# Antibody edits against a DUF1653 domain

The binder, an antibody Fv, covers two neighbouring patches on a DUF1653 domain-containing protein from Pseudomonadota. Its heavy chain (HC) lies across a surface of aromatic and basic side chains, while its light chain (LC) meets a short, acidic stretch of loop and strand.

Target sequence: MSDAPPSPHPSAAPTALPSSHGAGDPLAPLPEAPPGRYRHYKGGEYEVRGVVRHSETLEPLVLYRPLYGDSGLWVRPHAMFFGSVEVDGRAVPRFARIGD

Starting design: VH: QVQLQHSGGGLEQPGGSLRISCAASGFTYKYGAFSWVRQAPGKGLQWVSTIMGIEDETHYADSVRGRFTVSRDTSKNMVYLQMNSLRVEDTALYYCVKQNGYLEFWGQGTLVTVSS VL: DIQMTQSPATLSVSPGETVTLSCRASQSIYAAVAWYRHKAGQAPMILVSGASNLQSGAPARFSGSGYGTEFTLTITSLQSEDFAVYYCLQFAGFPRTFGQGTKVEVK

Predicted structure:
């Protein structure tokens, strides 16, 4: 493993690894999903646990759990989780963070 | 195994309304996600709407938003598409599809014809 | 909205040939693409999900590849049932969008 660009300080940046799933495309870092409690625009409340990678598509997925019922853990695409919906002509978050 | 049985369909005039439905069997999940996909005569496949298993969250193609409503009755394992303010371009074979990210299990389709 | 563009629009080929169909996304969809064969009078049949994962029931002569924006479906040794229309679908976001289709027809 070699990293062509020098770091401005030792140990500051990890060396990029070759892509394991296609020509020329390294595996992107997972985006952030602040842990805590979230409210869906239809009213349900959820606990966000983090972000995982889909093993087939490599898409980042938010790992979360409904705070109602007992259906366990769920995933959905990160971009969808943090996207907006239109409610009564206004854009609102699909999920809004409401606490820890 | 998943089975999707269509019902409804038929002929309507522009501006009219029609409800088509799909009975799901071979699974018991109130959390299943379902899509409607249509194909107009001589055209390709077009996604119409999805209802998600959680919150019954809905998504619509721009061409049908505000006119079509997807819904479900989990106690009866039914999925519905209420089509209001129908237009001639809504004429198509409508498929009910059990979703798994991608469109995995397809019903046979039901024909909706909108003409004066 | 994520647009999916298929090429070619039509392929005229003989049985036994190997063909490659293309699908391009207007933005990265990772590998969130599926391929379908659609024969007249039948529901579409899924062939490949996740760009490269051959589905149960799909013949082994089908294979898919791609990541990001560029995807292909390859059919080796075309059979009579393969003369049909093929669609790619992105499932990275809503609205779900199909490509316009590639018609594979007998020469």
């Amino acid at each position: 493993m070699s990293d062509a660009p020098p770091s401005p300080h030792p140990s500051a940046a990890p060396t990029a690894l070759p892509s394991s799933h296609g020509a020329g495309d390294p595996l992107a870092p997972l985006p952030e999903a602040p842990p805590g409690r979230y409210r869906h625009y239809k009213g349900g409340e959820y606990e966000v646990r983090g972000v995982v990678r889909h093993s087939e598509t490599l898409e980042p997925l938010v790992l979360y759990r409904p705070l109602y019922g007992d259906s366990g853990l769920w995933v959905r695409p990160h971009a969808m989780f943090f996207g907006s919906v239109e409610v009564d002509g206004r854009a609102v978050p699909r999920f809004a963070r409401i606490g820890d | 195994q998943v089975q999707l049985q269509h019902s409804g369909g038929g002929l309507e005039q522009p501006g009219g309304s029609l409800r088509i439905s799909c009975a799901a069997s071979g699974f018991t999940y109130k959390y299943g996600a379902f899509s409607w996909v249509r194909q107009a005569p001589g055209k390709g496949l077009q996604w119409v709407s999805t209802i998600m298993g959680i919150e019954d969250e809905t998504h619509y193609a721009d061409s049908v938003r505000g006119r079509f409503t997807v819904s479900r009755d989990t106690s009866k394992n039914m999925v519905y598409l209420q089509m209001n303010s129908l237009r001639v371009e809504d004429t198509a074979l409508y498929y009910c599809v059990k979703q798994n990210g991608y469109l995995e299990f397809w019903g046979q389709g039901t024909l909706v014809t909108v003409s004066s | 909205d994520i647009q999916m563009t298929q090429s070619p629009a039509t392929l005229s080929v003989s049985p036994g040939e190997t063909v490659t169909l293309s699908c391009r996304a207007s933005q990265s969809i990772y590998a969130a693409v599926a391929w379908y064969r659609h024969k007249a009078g039948q529901a579409p049949m899924i062939l490949v999900s996740g760009a490269s994962n051959l589905q149960s029931g799909a013949p082994a002569r089908f294979s898919g590849s791609g990541y990001g924006t560029e995807f292909t479906l390859t059919i080796t040794s075309l059979q009579s049932e393969d003369f049909a229309v093929y669609y790619c679908l992105q499932f990275a976001g809503f609205p779900r969008t199909f490509g316009q289709g590639t018609k594979v027809e007998v020469k």

Residues are numbered sequentially along each chain, not by an antibody convention. All structures and binding effects here are computed and still await experimental testing. Each variant is built on, and compared with, the best design so far, called the baseline.

## 1. HC position 31

Histidine in place of HC Tyr31 is predicted to impair binding. The tyrosine, in CDR-H1, rests against target Ser71 and Trp74. Its larger ring may cover that surface better, but the variant has no reliable pose in which to check. The starting design remains the baseline.

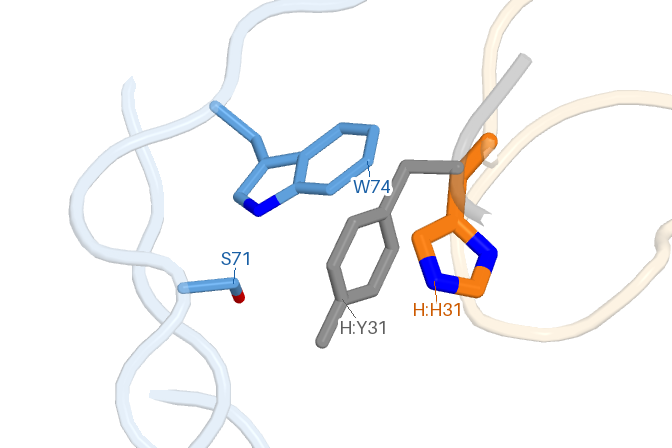
Histidine (orange) replaces HC Tyr31 (gray) near target Ser71 and Trp74 (blue), with the variant laid onto the earlier pose. Only one of the repeated predictions is pictured each time, with dashes for its possible hydrogen bonds; the discussion ignores those that don't recur across predictions.

## 2. HC positions 55 and 57, LC position 94

With aspartate in place of HC Glu55, lysine in place of HC Glu57 and leucine in place of LC Phe94, the variant comes out behind in the prediction and is dropped.

In the baseline's CDR-H2, Glu55 hydrogen-bonds to target Tyr46 and the Gly44 backbone, while Glu57 forms salt bridges with target Arg76 and Arg94. LC Phe94 leans on target Met80. A positive lysine facing arginines is a plausible liability, but the new pose is uncertain and no edit is tested alone.

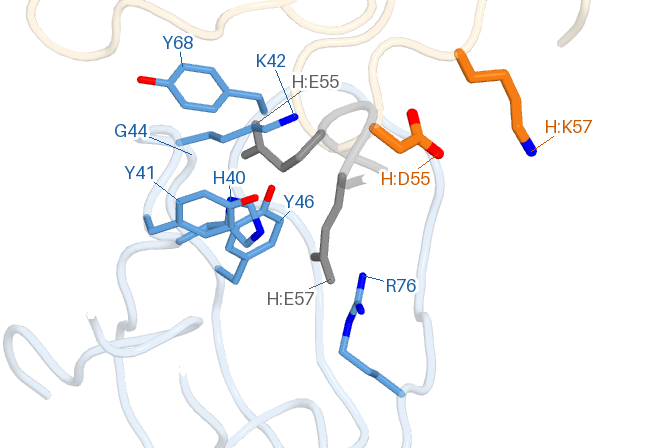
HC Glu55 to aspartate and Glu57 to lysine, with target residues including His40, Tyr46 and Arg76.

## 3. HC position 52

Glutamate in place of HC Met52 is predicted to improve binding. The methionine, in CDR-H2, only grazes target Arg76, whereas glutamate forms a salt bridge with it. Supplying an opposite charge at similar side-chain length is the likely benefit. HC Ile54 also gains contact with target Tyr68, and LC Ala32 with target Glu59. This variant becomes the baseline.

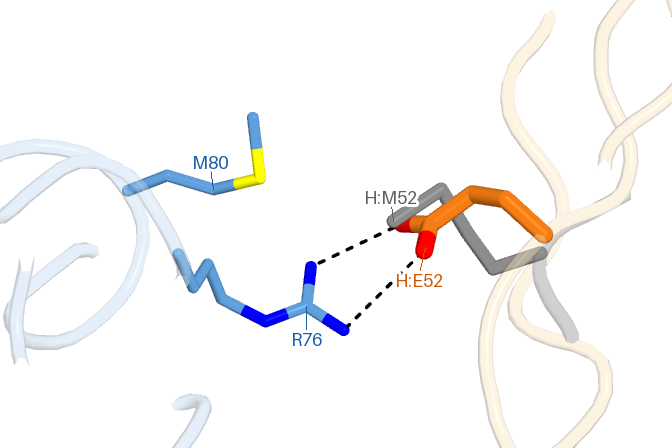
HC Met52 to glutamate, with target Arg76 and Met80.

## 4. HC positions 52 and 54, LC position 92

The prediction puts this variant behind: it has aspartate in place of HC Glu52, threonine in place of HC Ile54 and histidine in place of LC Ala92.

Asp52 keeps the bridge to target Arg76, and His92 adds a hydrogen bond to target Glu59. Thr54 stays against target Tyr46 and bonds to Tyr64, but gives up isoleucine's packing on Pro66, Tyr68 and Trp74. That lost nonpolar contact may outweigh the polar gains, though the edits cannot be separated. None is kept.

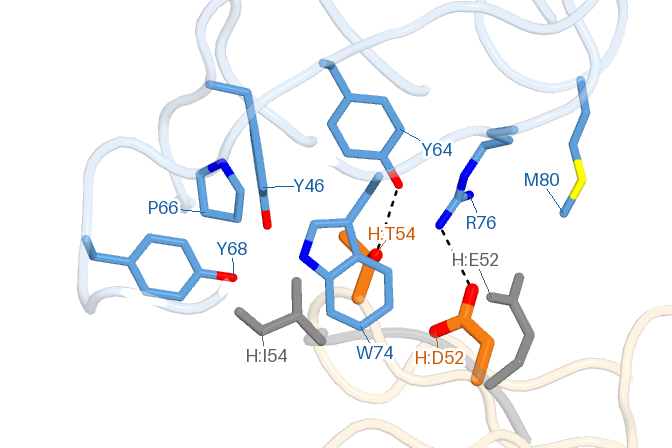
HC Ile54 to threonine and Glu52 to aspartate, with target residues including Tyr64, Trp74 and Arg76.

## 5. LC position 53

With histidine in place of LC Asn53, predicted binding improves. Both side chains sit in CDR-L2 against target Glu56, and the pose shifts. The ring may offer a broader surface to the glutamate, but the contacts show no clear cause. His53 joins the baseline.

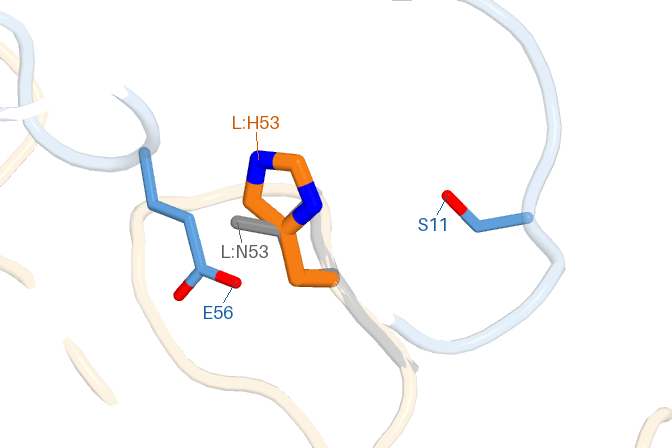
LC Asn53 to histidine, with target Glu56 and Ser11 and the old binder laid onto the new pose.

## 6. HC positions 54 and 58

Proline in place of HC Ile54, together with glutamate in place of HC Thr58, comes out ahead in the prediction.

Isoleucine lies against target Tyr46, Tyr68 and Trp74. Proline packs against Pro66 and Trp74, and its backbone hydrogen-bonds to Tyr68. Glu58 merely brushes target Lys42, where threonine had no lasting contact.

As the pose shifts, HC Glu55 trades its packing on target Lys42 and its bonds to Gly44 and Tyr46 for packing and a hydrogen bond with Tyr64 and a salt bridge with Arg76. Proline may hold the loop in a favorable shape, although the gain belongs to the pair. Both edits are carried forward.

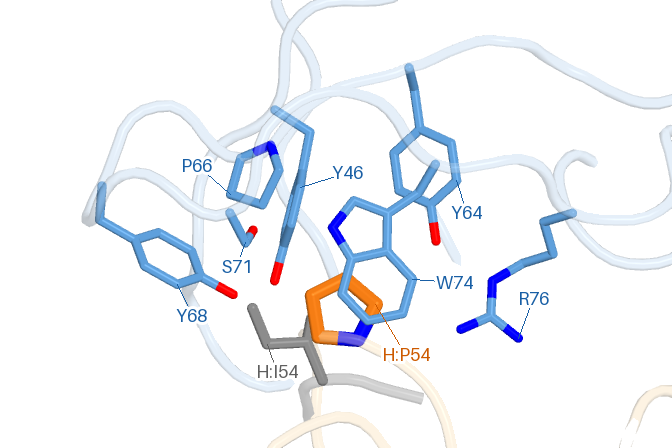
HC Ile54 to proline, with target residues including Pro66, Tyr68 and Trp74.

## 7. HC position 54

Phenylalanine in place of HC Pro54 is predicted to impair binding severely. The large ring touches target Pro66, Tyr68, Ser71 and Trp74, but the backbone bond to Tyr68 disappears. The pose moves, and HC Glu55 loses its packing on target Tyr64 and Phe95. Loop geometry seems to matter more here than added hydrophobic surface. Proline stays.

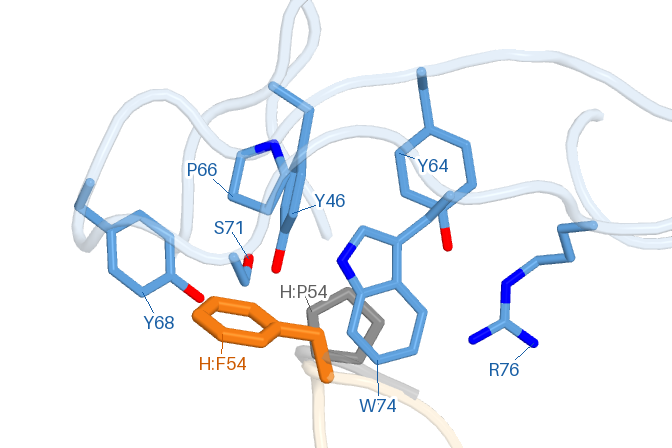
HC Pro54 to phenylalanine, with target residues including Pro66, Tyr68, Ser71 and Trp74.

## 8. HC position 29, LC positions 49 and 91

Predicted binding improves with phenylalanine in place of HC Tyr29, lysine in place of LC Ser49 and tyrosine in place of LC Phe91.

At framework position 49, serine scarcely reaches target Glu56, while the long, positive lysine forms a salt bridge with it. Tyr91 packs against target Thr57 as phenylalanine did, and neither residue at HC position 29 holds a contact. The pose shifts, and LC Ala32 leaves target Glu59. The bridge is the most visible explanation, but it is not isolated. All three edits enter the baseline.

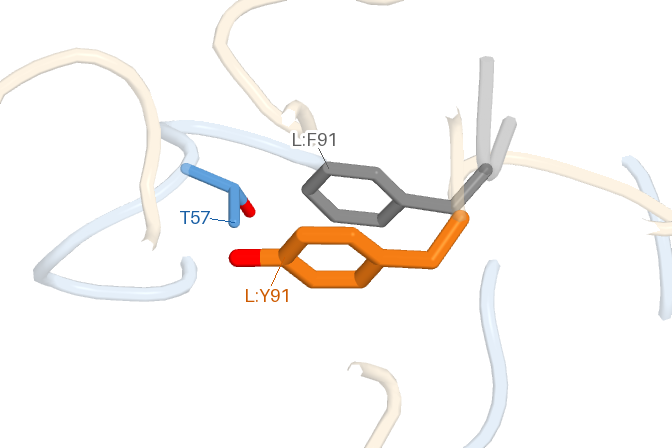
LC Phe91 to tyrosine, with target Thr57.

## 9. HC position 31, LC positions 30 and 92

Valine in place of HC Tyr31, leucine in place of LC Tyr30 and asparagine in place of LC Ala92 together come out behind in the prediction.

Val31 loses target Ser71 and hardly reaches Trp74. Leu30, in CDR-L1, keeps target Glu59 but loses Pro60. Asn92 adds a hydrogen bond to Glu59, which apparently cannot make up for the surface the tyrosines covered. The baseline is unchanged.

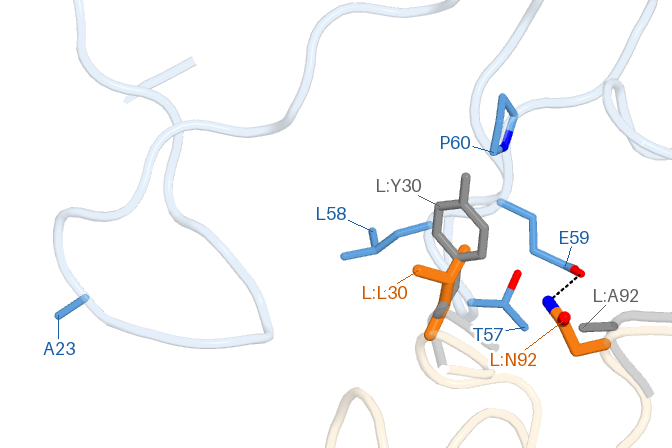
LC Tyr30 to leucine and Ala92 to asparagine, with target residues including Glu59 and Pro60.

## 10. HC position 53, LC positions 30 and 92

Alanine in place of HC Gly53, histidine in place of LC Tyr30 and leucine in place of LC Ala92 are jointly predicted to impair binding.

Ala53 turns faint contacts into packing on target Trp74 and a backbone bond to Arg76. His30, however, leaves target Glu59 and Pro60 for Thr57, which Leu92 only skims. In the shifted pose, HC Glu58 bridges to target Lys42, but HC Glu55 loses its backbone bond to Lys42 and its packing on Tyr64. Losing the tyrosine may again contribute, though too much moves to be sure. The edits are discarded.

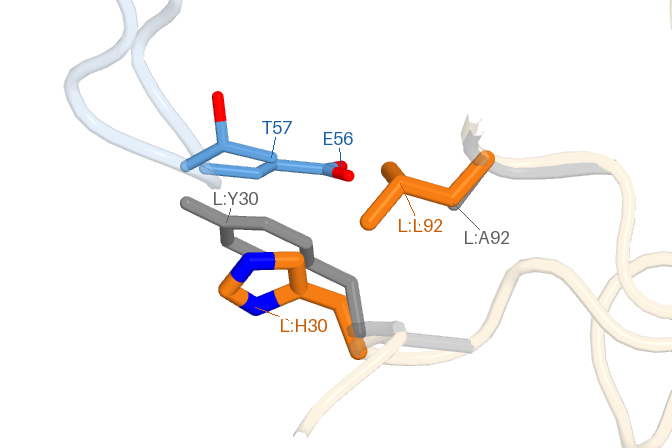
LC Tyr30 to histidine and Ala92 to leucine, with target Glu56 and Thr57 and the old binder laid onto the new pose.

## 11. HC positions 54 and 57, LC position 50

A variant with leucine in place of HC Pro54, tyrosine in place of HC Glu57 and arginine in place of LC Gly50 falls far behind in the prediction.

It removes both the proline beside target Trp74 and the glutamate that bonds to target His40 and Arg94. It also puts a bulky side chain where glycine lies close to target Glu56 and Thr57. Any of these could hurt, and no dependable pose emerges to distinguish them. The baseline stands.

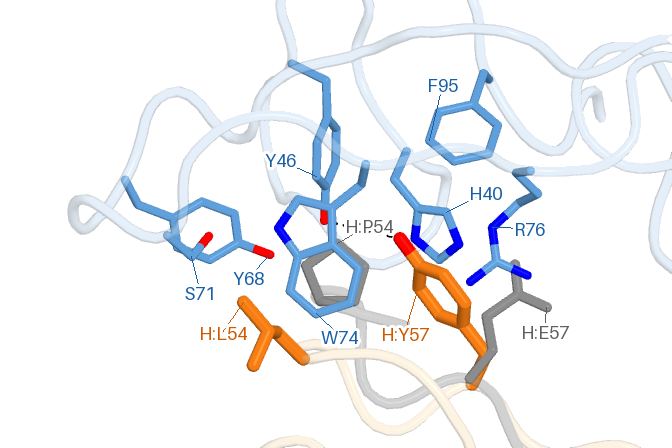
HC Glu57 to tyrosine and Pro54 to leucine, with target residues including His40, Tyr68 and Trp74.

## 12. HC position 54, LC position 32

Predicted binding suffers greatly with alanine in place of HC Pro54 and glutamate in place of LC Ala32.

Ala54 retains target Trp74 and the backbone bond to Tyr68 but loses Pro66, so that bond alone does not rescue the variant. Glu32 loses alanine's contact with target Thr57 and brings negative charge toward an acidic stretch. The pose shifts: HC Glu58 bridges to target Lys42, but LC Tyr30 leaves target Glu59, and HC Glu55 and Glu57 also lose contacts. A looser loop and charge repulsion are both possible causes. Neither edit is kept.

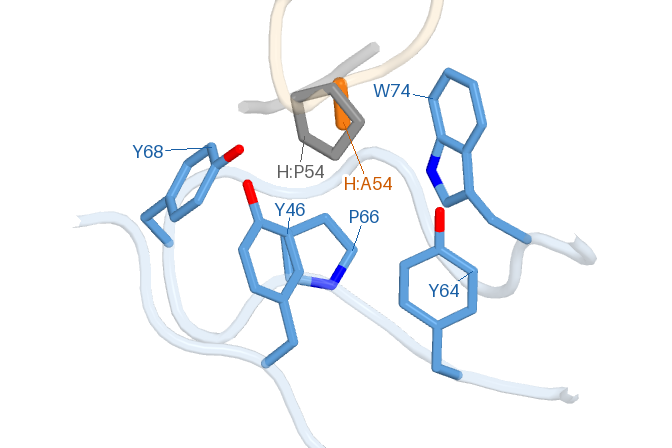
HC Pro54 to alanine, with target residues including Pro66, Tyr68 and Trp74.

## 13. LC positions 53 and 94

Lysine in place of LC His53, paired with tyrosine in place of LC Phe94, is predicted to impair binding. Position 53 still rests on target Glu56 and position 94 on target Met80, so the contacts leave the loss unexplained. Despite its charge, the lysine forms no salt bridge. The baseline keeps histidine and phenylalanine.

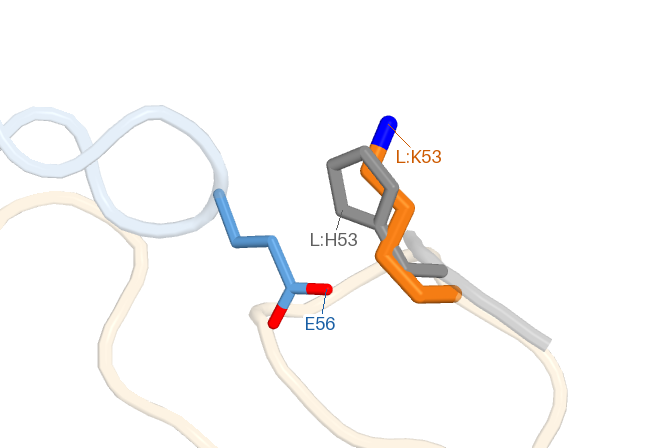
LC His53 to lysine, with target Glu56.

## 14. HC position 56

Asparagine in place of HC Asp56 leaves predicted binding about level. Both residues hydrogen-bond to target Lys42 through their backbone, which may explain why the charge matters little. HC Glu55 loses its own backbone bond to Lys42 without evident cost. Aspartate is retained.

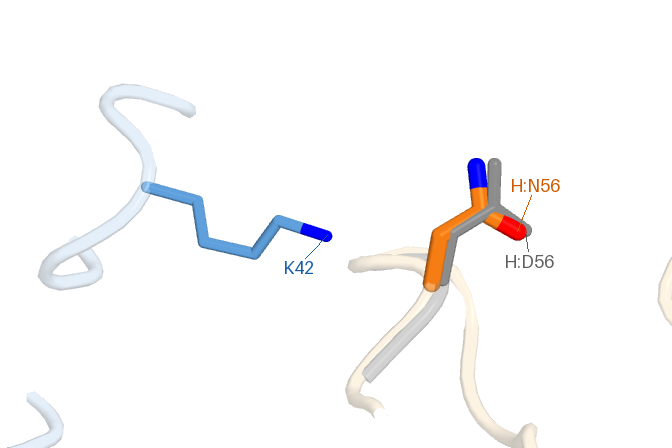
HC Asp56 to asparagine, with target Lys42.

## 15. LC position 53

With aspartate in place of LC His53, the variant comes out behind in the prediction. Histidine's packing on target Glu56 gives way to a close approach of negative charges, making repulsion the likely cause. The pose also shifts, and HC Glu55 loses its backbone bond to target Lys42. Histidine stays.

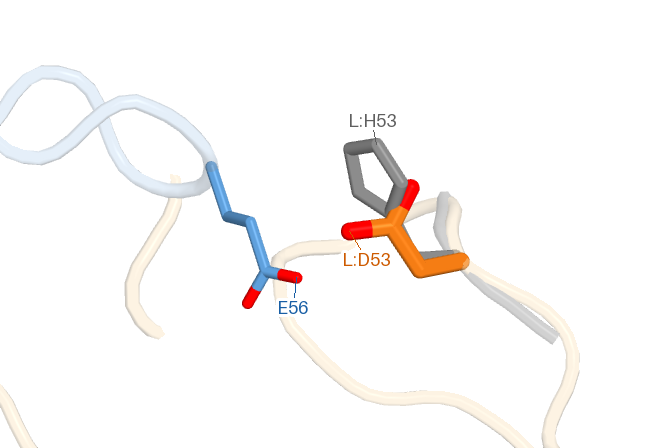
LC His53 to aspartate, with target Glu56 and the old binder laid onto the new pose.

## 16. LC position 28

Alanine in place of LC Ser28 makes no appreciable difference to predicted binding. Neither side chain at this CDR-L1 position keeps a contact with the target, so the hydroxyl probably has little to contribute. The baseline keeps serine.

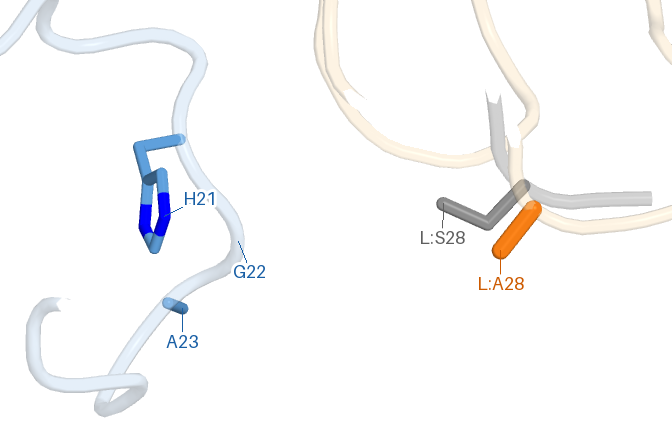
LC Ser28 to alanine, with target His21, Gly22 and Ala23.

## The resulting design

The best design is variant 8, which comes out far ahead of the start in the prediction and has a confidently modelled interface. It carries HC Phe29, Glu52, Pro54 and Glu58, and LC Lys49, His53 and Tyr91.

Final sequence: VH: QVQLQHSGGGLEQPGGSLRISCAASGFTFKYGAFSWVRQAPGKGLQWVSTIEGPEDEEHYADSVRGRFTVSRDTSKNMVYLQMNSLRVEDTALYYCVKQNGYLEFWGQGTLVTVSS VL: DIQMTQSPATLSVSPGETVTLSCRASQSIYAAVAWYRHKAGQAPMILVKGASHLQSGAPARFSGSGYGTEFTLTITSLQSEDFAVYYCLQYAGFPRTFGQGTKVEVK

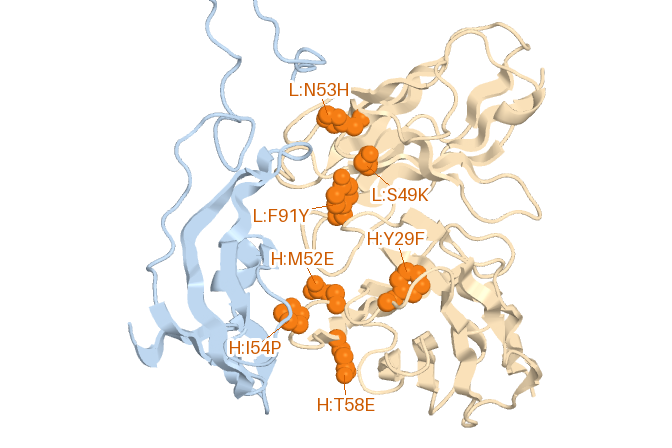
The final complex, with the target pale blue, the binder pale orange and side chains that differ from the start as orange spheres.

## What this target wants

On the basic patch, the predictions favor an acidic CDR-H2: HC Glu52 and Glu55 pair with target Arg76, and HC Glu57 with Arg94 and His40. Beside target Pro66 and Trp74, they favor compact, rigid proline at HC position 54. Tyrosines at HC position 31 and LC position 30 cover target Trp74 and Pro60, respectively.

On the acidic patch, the favored design offers LC Lys49 and His53 to target Glu56, and LC Ala31, Ala32 and Tyr91 to target Thr57. LC Phe94 covers target Met80. HC position 56 and LC position 28 tolerate the conservative edits tried.

The predictions argue against phenylalanine at HC position 54, histidine at HC position 31 and an acid facing target Glu56. Less directly, since the evidence comes from combined edits, they discourage replacing HC Glu57, shrinking LC Tyr30, adding an acid at LC position 32 or giving up established packing for a new hydrogen bond.